Nanobody mutants against Caenorhabditis briggsae gpa-13

The target is the guanine nucleotide-binding protein alpha-13 subunit (gpa-13) of Caenorhabditis briggsae.

Target sequence: GCNSSSLNKLQVPEVRASRSNTPASQKSSDQSYSHIRLLLLGSAESGKTTVLEQVRLLYKQHFTESEYFHRRAFIYHNIFKCIKSLCRAMKMSDIGFADPINMGRSQSIIADEENHYGIFSKELAEKIKCIWADKSMQSLYARRSQFNLNDSAAYFLNNLDKINTLDYKPSDRDLIMAYVPTCGVQNVIFTASNQSFQLFDIGGQKIDRRKWATQYEGIDAIFFCLAISEYDQKMNEDMVTNRLDDALKLLETISEEPMFATTPIYLFLNEIDVFCEKLDVIPLSNYRKDFPGGDQDDALDFMENLAVAALGKRDKSLYRVYRCIAIDTQMMAELLSTVFKDIMKRKR

Starting nanobody: EVQLVESGGGVVQPGGSLRLSCAASGFTFKWYAMYWYRQAAGIERELIAAISTSGHTNYVDSVKGRFTISRDNSENTMYLQMNSLRAEDTGLYYCARSPRGTRKTAWQLSPSEYQYWGQGTLVTVSS

Folding the sequences together gives this model.
């Protein structure tokens, strides 16, 4: 859930852009700044917040000490939630721990209802380390694509000793790998190629979509994140709705929204690494009867075509599609540079 | 930082063979299609071979059947096996990595769309 301790700078959405035929009105001086305004959308856990963090990192947006403190808190929380999820998966798998002592540790972790936003006690840290080192747990984790886990869980768990210190300050990589829930509206103002941009990230994707139409007039481009690895996953909210279908319906809704009729959409088909690894054990054809079969390239093409189909009759000039791994900083640096150049060409 | 380092060039007689290598670093190699380009004196670089992330290959007609592109994702290396070499194969050989942000096929891309080039490796076919 959303909470107010998610302290990236929240800003009230910008006033709508003036229409070209609107009579001139008195405006306060200094309110006429022109940012290229970008809206970041996608279902929960689509990687859209990771895209925001990549923009912050790559375009040198500094975090305050308060922001580092809160992100550190979520790093501890994420570690605990991750090991708890793995312990639950081990219990469901009916595979016992290689070290029988870890059964009791695992039961203790599952029963622990604390959120753990701070440094772990020595006892808790030891439990986590022992469970993570267990050979049966490592074997379960090797099949992580089946659980829609990327490398971020292992990244933090392998570094627990470094992270579980009083002086820990998250590195840039730690910030990219961590999940920090978005509450309300966050935005980042940055400069790329001598042009000022403002990227809005809104939380609560199931909040009334009609408010988007009234609050976000004057958006110059939409970034839409779609986690293609979720073709086999159900929504946490109801455990019935397919996550990919829900994300595609959202994309369709955005594409058909009249206020965005001429707004270019930049689609980020995210988690291609998890997707490709998952294909070997969870066939795409089990969930998409219209997939004709084939290798990883065929499956990626199919997913791209599926996303393009969700755009409906949108003019080809009004969208771009990119395959990405949002946690891959080098890939995202190159991708975002290309995207910002394309956006700037449109404004000429 | 992204680096592409070509090697394996040399002087060879017509009909001979060479194997070129492209060592890649600074990015996750397996997620990029990889290409070989050739530049003869006084000519712009031309794409001669392409290999997808899954290993599918394609070639320009002039090298089809003589050259074989391959990749080893565990070694972050792409190869070009060149057999039955001809004088017109003489030139500087470059490897390239697929750019992000395009829906263009390898054959639709121009050299100016690539972000990274190495120094290349020279192949000379002379009697």
């Amino acid at each position: 859930g959303c909470n107010s301790s998610s302290l990236n700078k929240l800003q009230v959405p910008e006033v709508r852009a003036s229409r070209s035929n609107t009579p001139a009105s008195q405006k306060s001086s200094d309110q006429s700044y022109s940012h290229i305004r970008l809206l970041l959308l996608g279902s929960a856990e689509s990687g859209k917040t990771t895209v925001l963090e990549q923009v912050r990192l790559l375009y040198k947006q500094h975090f305050t000490e308060s922001e580092y403190f809160h992100r550190r808190a979520f790093i501890y929380h994420n570690i605990f939630k991750c090991i708890k999820s793995l312990c639950r998966a081990m219990k469901m798998s009916d595979i016992g721990f290689a070290d029988p002592i870890n059964m009791g540790r695992s039961q203790s972790i599952i029963a622990d209802e604390e959120n753990h936003y701070g440094i772990f006690s020595k006892e808790l840290a030891e439990k986590i380390k022992c469970i993570w080192a267990d050979k049966s747990m490592q074997s379960l984790y090797a099949r992580r694509s089946q659980f829609n886990l990327n490398d971020s869980a292992a990244y933090f768990l392998n570094n627990l000793d470094k992270i579980n210190t009083l002086d820990y300050k998250p590195s840039d990589r730690d910030l990219i790998m961590a999940y920090v829930p978005t509450c309300g509206v966050q935005n980042v103002i940055f400069t790329a190629s001598n042009q000022s941009f403002q990227l809005f990230d809104i939380g609560g994707q199931k909040i009334d979509r009609r408010k988007w139409a009234t609050q976000y007039e004057g958006i110059d481009a939409i970034f839409f994140c779609l986690a293609i690895s979720e073709y086999d996953q159900k929504m946490n909210e109801d455990m019935v709705t397919n996550r990919l279908d829900d994300a595609l319906k959202l994309l369709e809704t955005i594409s058909e929204e009249p206020m965005f009729a001429t707004t270019p959409i930049y689609l980020f088909l995210n988690e291609i690494d998890v997707f490709c690894e998952k294909l070997d054990v969870i066939p795409l054809s089990n969930y998409r009867k219209d997939f004709p079969g084939g290798d990883q390239d065929d499956a990626l093409d199919f997913m791209e075509n599926l996303a393009v189909a969700a755009l409906g009759k949108r003019d080809k000039s009004l969208y771009r599609v990119y395959r990405c791994i949002a946690i891959d900083t080098q890939m995202m640096a190159e991708l975002l540079s290309t995207v910002f150049k394309d956006i700037m060409k449109r404004k000429r | 930082e992204v680096q592409l380092v070509e090697s394996g060039g040399g002087v060879v007689q017509p009909g001979g063979s060479l194997r070129l290598s492209c060592a890649a670093s600074g990015f996750t190699f397996k997620w990029y299609a990889m290409y070989w380009y050739r530049q003869a004196a006084g000519i712009e670089r031309e794409l001669i071979a392409a290999i997808s992330t899954s290993g599918h290959t394609n070639y320009v007609d002039s090298v089809k059947g003589r050259f074989t592109i391959s990749r080893d994702n565990s070694e972050n290396t792409m190869y070009l096996q060149m057999n039955s070499l001809r004088a017109e194969d003489t030139g500087l050989y470059y490897c390239a990595r697929s750019p992000r942000g395009t829906r263009k096929t390898a054959w639709q891309l121009s050299p100016s769309e690539y972000q990274y080039w190495g120094q290349g490796t020279l192949v000379t076919v002379s009697s």

Every structure and binding outcome here is computed rather than measured.

The first mutant changes serine 52 to glutamine in the nanobody's CDR2 (numbering is sequential along each chain). Ser52 hydrogen bonds to the target's Asp297. The mutant ranks lower, so the starting design remains the parent, meaning the best design so far. No reliable bound arrangement emerges, which leaves the cause unclear.

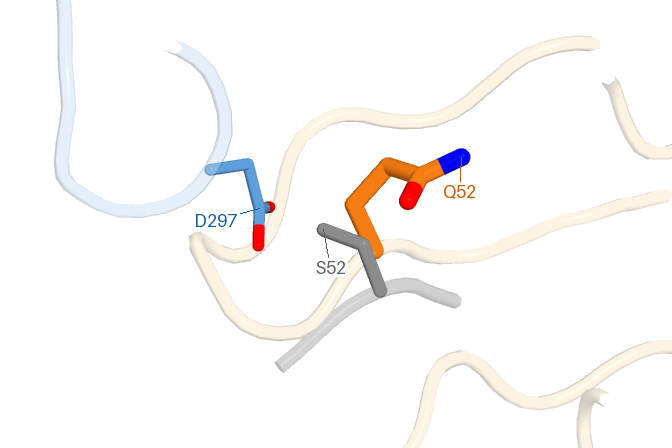
Serine 52 to glutamine beside Asp297, with the old side chain gray, the new one orange and the target's residues blue. In every panel, a dashed line is a polar contact in that particular model; the text goes by what most predictions agree on, which may be fewer bonds.

Also in CDR2, serine 54 to alanine replaces a residue that hydrogen bonds to the target's Asp295 and Asp297. This is computed to be unfavorable and is dropped. The mutant cannot be placed on the target with confidence, but losing a hydroxyl that suits these carboxylates is a plausible cause.

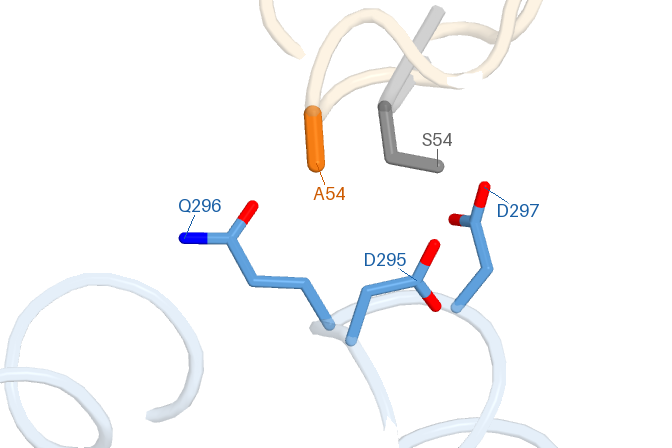
Serine 54 to alanine, with target Asp295, Gln296 and Asp297.

In CDR1, tryptophan 31 to valine shrinks a side chain that lies against the target's Ile272, Asp273, Cys276 and Ile325. The mutation is predicted to strengthen binding and joins the parent. Val31 touches just the isoleucines, and the nanobody's Arg100 loses its hydrogen bond to the backbone of target Arg323. A compact aliphatic group may fit this hydrophobic spot more easily than a broad indole.

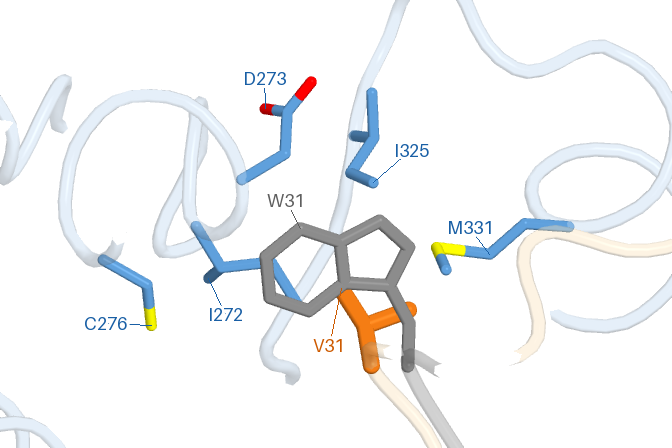
Tryptophan 31 to valine, with target Ile272, Asp273, Cys276 and Ile325.

Tyrosine 116 to leucine alters a CDR3 residue that hydrogen bonds to the target's Gln330 and Glu334 and rests against the latter. The ranking hardly moves, and Tyr116 stays. Leucine finds no lasting contact, but nanobody Arg100 regains its backbone bond and Gln115 bonds to target Thr338, which may offset the loss.

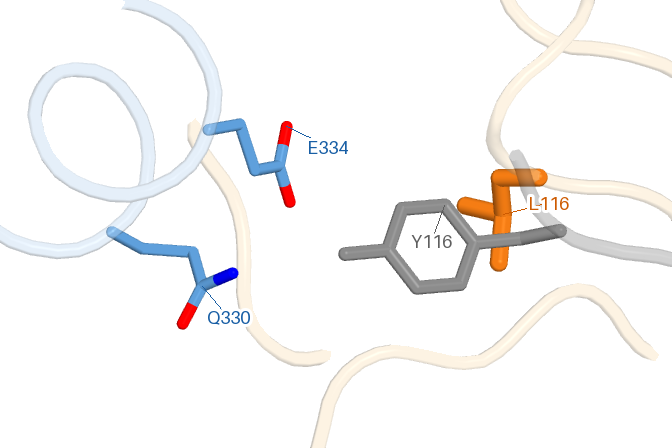
Tyrosine 116 to leucine, with target Gln330 and Glu334.

Back in CDR2, histidine 56 to threonine replaces a hydrogen-bond partner of the target's Asp295. This mutant ranks about level with the parent and is not kept. Threonine makes the equivalent bond, so the exchange is probably like for like. Nanobody Arg103 adds a bond to target Asn305 without evident benefit.

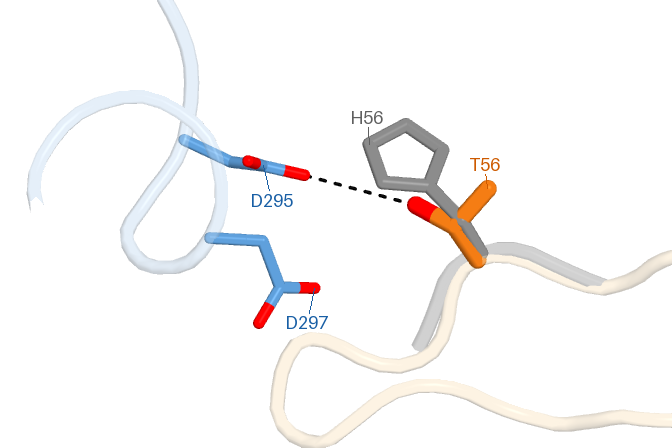
Histidine 56 to threonine, with target Asp295 and Asp297.

Histidine 56 to glutamine puts an amide in place of the same ring bonded to target Asp295. Predicted binding is essentially unchanged, and the parent stands. Gln56 preserves the bond, suggesting that several polar groups serve equally here. Elsewhere the nanobody gains bonds to target Gln296 and Asn305, but its Arg103 approaches the target's similarly charged Arg323.

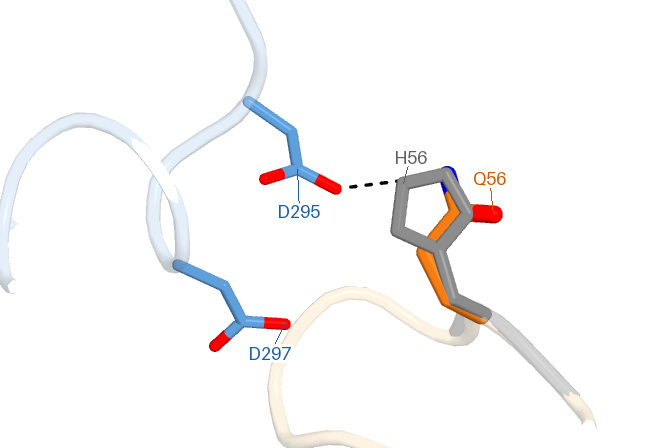
Histidine 56 to glutamine, with target Asp295 and Asp297.

Histidine 56 to arginine trades that partner of target Asp295 for a longer, positive side chain. The mutant ranks far higher and becomes the parent. Arg56 forms salt bridges with the target's Asp295, Asp297 and Asp298. In CDR3, Arg97 bonds to target Gln330 and Arg100 to the Arg323 backbone, while Tyr116 loses its bond to Glu334. Since threonine and glutamine made no difference, the likely advantage is a full positive charge with the reach to engage the acidic cluster.

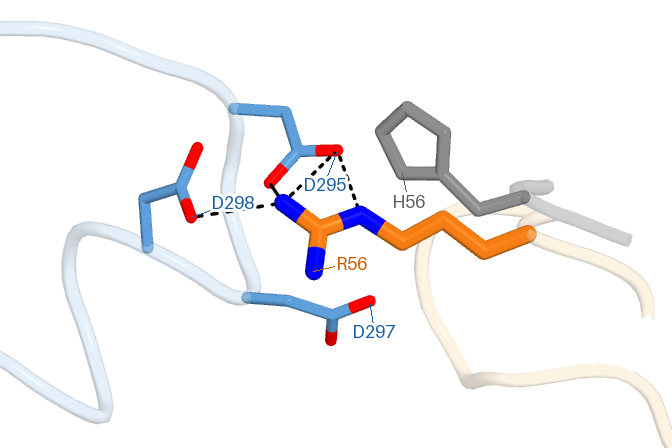
Histidine 56 to arginine, with target Asp295, Asp297 and Asp298.

The next mutant pairs threonine 28 to arginine in CDR1 with arginine 100 to asparagine in CDR3. Thr28 hydrogen bonds to target Asp328, while Arg100 bonds to the target's Arg323 backbone and contacts Met331, Glu334 and Leu335. Together they are computed to be neutral, and neither is kept. Arg28 makes a salt bridge with Asp328, and Asn100 engages only Glu334. Gains and losses may cancel, or both mutations may matter little.

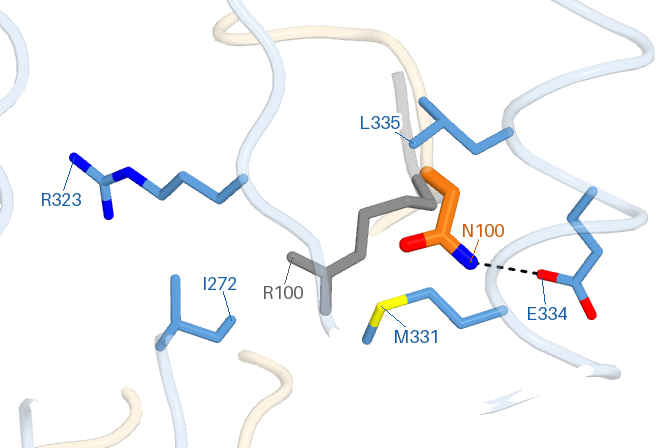
Arginine 100 to asparagine, with target Arg323, Met331, Glu334 and Leu335.

Arginine 97 to histidine comes with arginine 100 to threonine, both in CDR3. Arg97 has a salt bridge to target Glu334 and a hydrogen bond to Gln330, and Arg100 has the contacts just described. The result is a near tie, leaving the parent in place. His97 only grazes Glu334, whereas Thr100 bonds to it and still lies against Met331 and Leu335. New CDR1 and CDR2 contacts may help make up for the lost bridge.

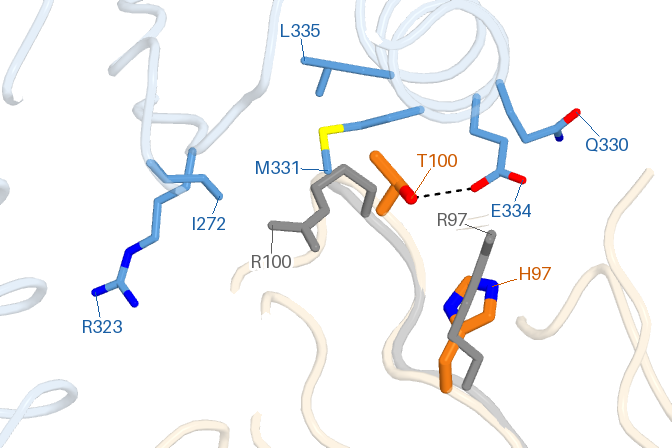
Arginine 97 to histidine and arginine 100 to threonine, with target Gln330, Met331, Glu334 and Leu335.

Tyrosine 32 to leucine in CDR1 is combined with proline 99 to lysine in CDR3. Tyr32 rests on the target's Met331, and Pro99 brushes its Glu334. The pair is predicted to weaken binding greatly and is discarded. Leu32 holds no stable contact, Lys99 makes no salt bridge, and the nanobody shifts, with Arg100 letting go of target Arg323 and Met331. Lost aromatic packing or a loop loosened without its proline could be responsible, but this mutant cannot separate them.

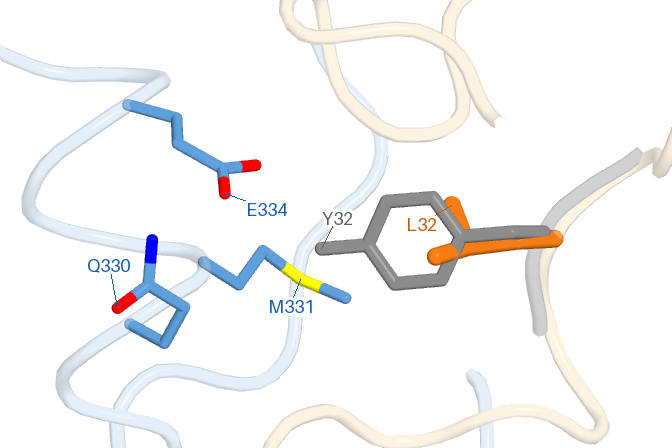
Tyrosine 32 to leucine, with target Gln330, Met331 and Glu334.

Another CDR3 mutant combines arginine 100 to serine with arginine 103 to threonine. Arg100 still spans the target's Arg323, Met331, Glu334 and Leu335, while Arg103 only skims target Val321. It ranks higher, and both mutations are carried forward. Ser100 touches Met331 and hydrogen bonds to Glu334, and Thr103 bonds to target Glu304 while nestling against Val321 and Arg323. Between them, the nanobody's Gly101 gains a backbone-to-backbone hydrogen bond with Arg323. Tyr116 recovers its bond to Glu334, though CDR2 gives up some hydrogen bonding. Shorter, uncharged side chains may let the loop settle against the strand bearing the positive Arg323, but neither mutation can be credited alone.

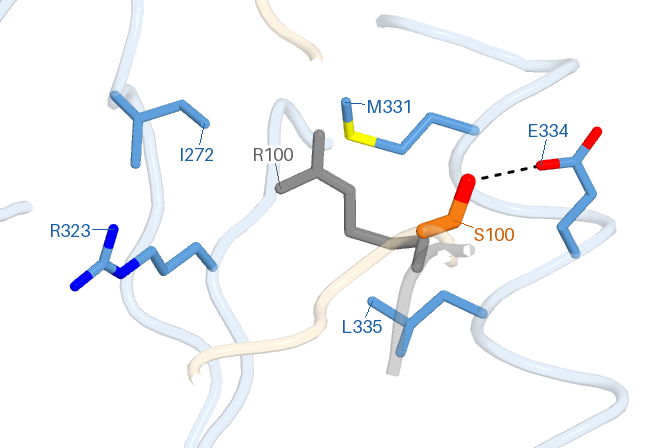
Arginine 100 to serine, with target Arg323, Met331, Glu334 and Leu335.

Arginine 56 to leucine is then paired with threonine 103 to lysine. In this parent Arg56 bridges to target Asp295 and Asp298, and Thr103 contacts target Glu304, Val321 and Arg323. The combination is computed to be unfavorable and is set aside. Leu56 has no lasting partner. Lys103 forms a salt bridge with Glu304 but sits near the positive Arg323, and Gly101's backbone bond disappears. Lost attraction at 56 and repulsion at 103 could both contribute.

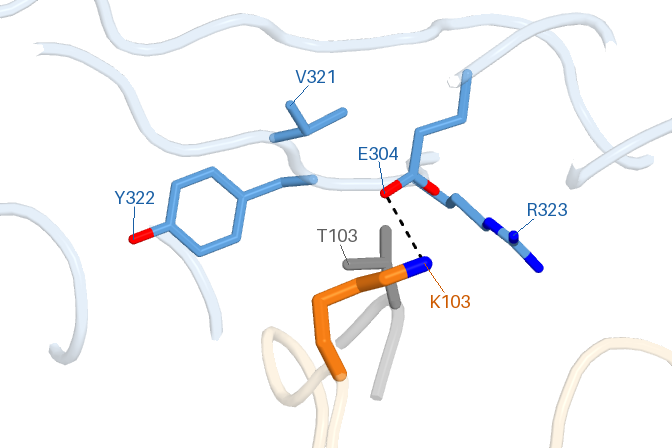
Threonine 103 to lysine, with target Glu304, Val321, Tyr322 and Arg323.

Threonine 53 to asparagine in CDR2 accompanies threonine 103 to asparagine. Thr53 now scarcely reaches target Asp297, and Thr103 sits as before. Predicted binding stays about the same, so both threonines remain. Asn53 makes only glancing contacts, and Asn103 keeps the bond to target Glu304 and the contact with Arg323, suggesting that another neutral polar group can serve. The salt bridge from nanobody Lys30 to target Glu277 is lost at no evident net cost.

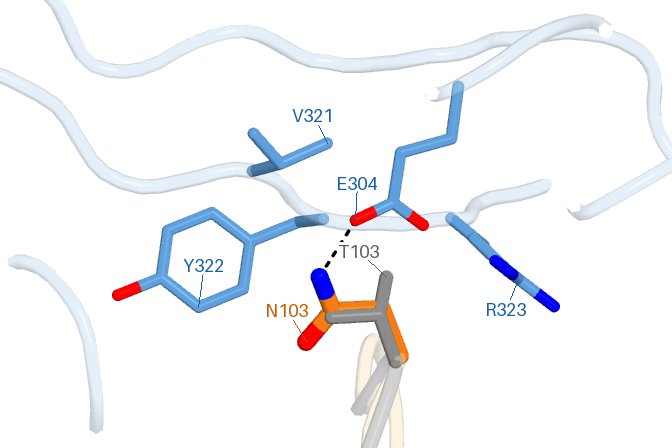
Threonine 103 to asparagine, with target Glu304, Val321, Tyr322 and Arg323.

Serine 52 to arginine replaces the CDR2 hydroxyl that still bonds to target Asp297. The mutant ranks alongside the parent and is not adopted. Arg52 leans on Asp297 without forming a salt bridge. The contacts do not explain why arginine is tolerated when glutamine was not, although the two were tested in different parents.

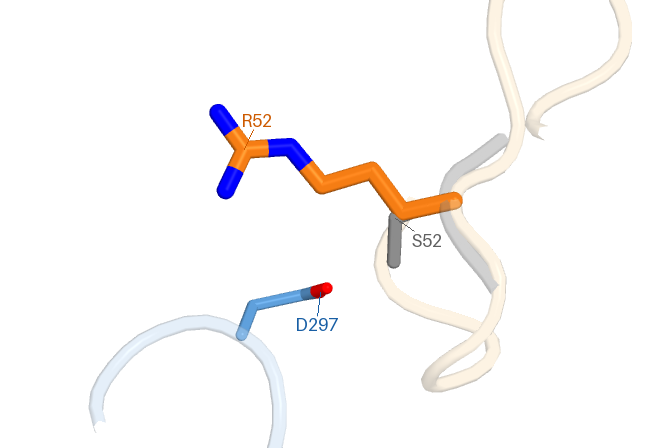
Serine 52 to arginine, with target Asp297.

The best design overall carries tryptophan 31 to valine, histidine 56 to arginine, arginine 100 to serine and arginine 103 to threonine. It ranks far higher than the start, and its interface is predicted with confidence.

Final nanobody: EVQLVESGGGVVQPGGSLRLSCAASGFTFKVYAMYWYRQAAGIERELIAAISTSGRTNYVDSVKGRFTISRDNSENTMYLQMNSLRAEDTGLYYCARSPSGTTKTAWQLSPSEYQYWGQGTLVTVSS

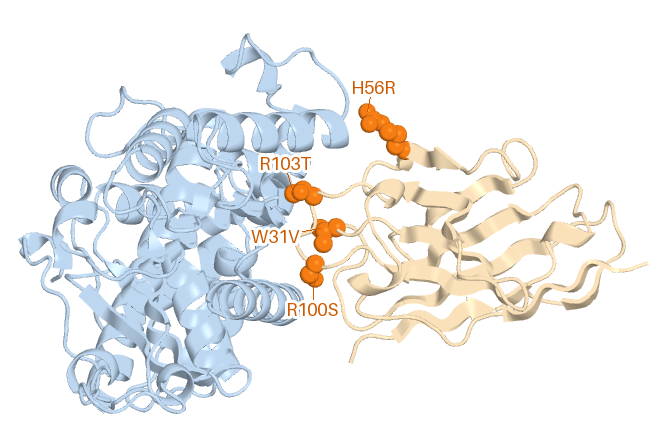
The final complex, with the target pale blue, the nanobody pale orange and the side chains that differ from the start as orange spheres.

Against this target, the predictions most clearly favor arginine at nanobody position 56, facing the acidic cluster of Asp295, Asp297 and Asp298, with serines at 52 and 54 supplying hydrogen bonds. They prefer a compact hydrophobic residue at 31 against target Ile325. In CDR3 they favor small, neutral polar residues at 100 and 103 together, bonding to target Glu334 and Glu304 while Gly101 pairs with the Arg323 backbone. The nanobody's Arg97 and Tyr116 also engage Glu334, though both appear replaceable.

The predictions argue against glutamine at 52, alanine at 54, leucine at 32 combined with lysine at 99, and leucine at 56 combined with lysine at 103. Although the site is rich in acidic residues, added positive charge is computed to help clearly only at 56, so a nearby carboxylate is not by itself a reason to choose arginine or lysine.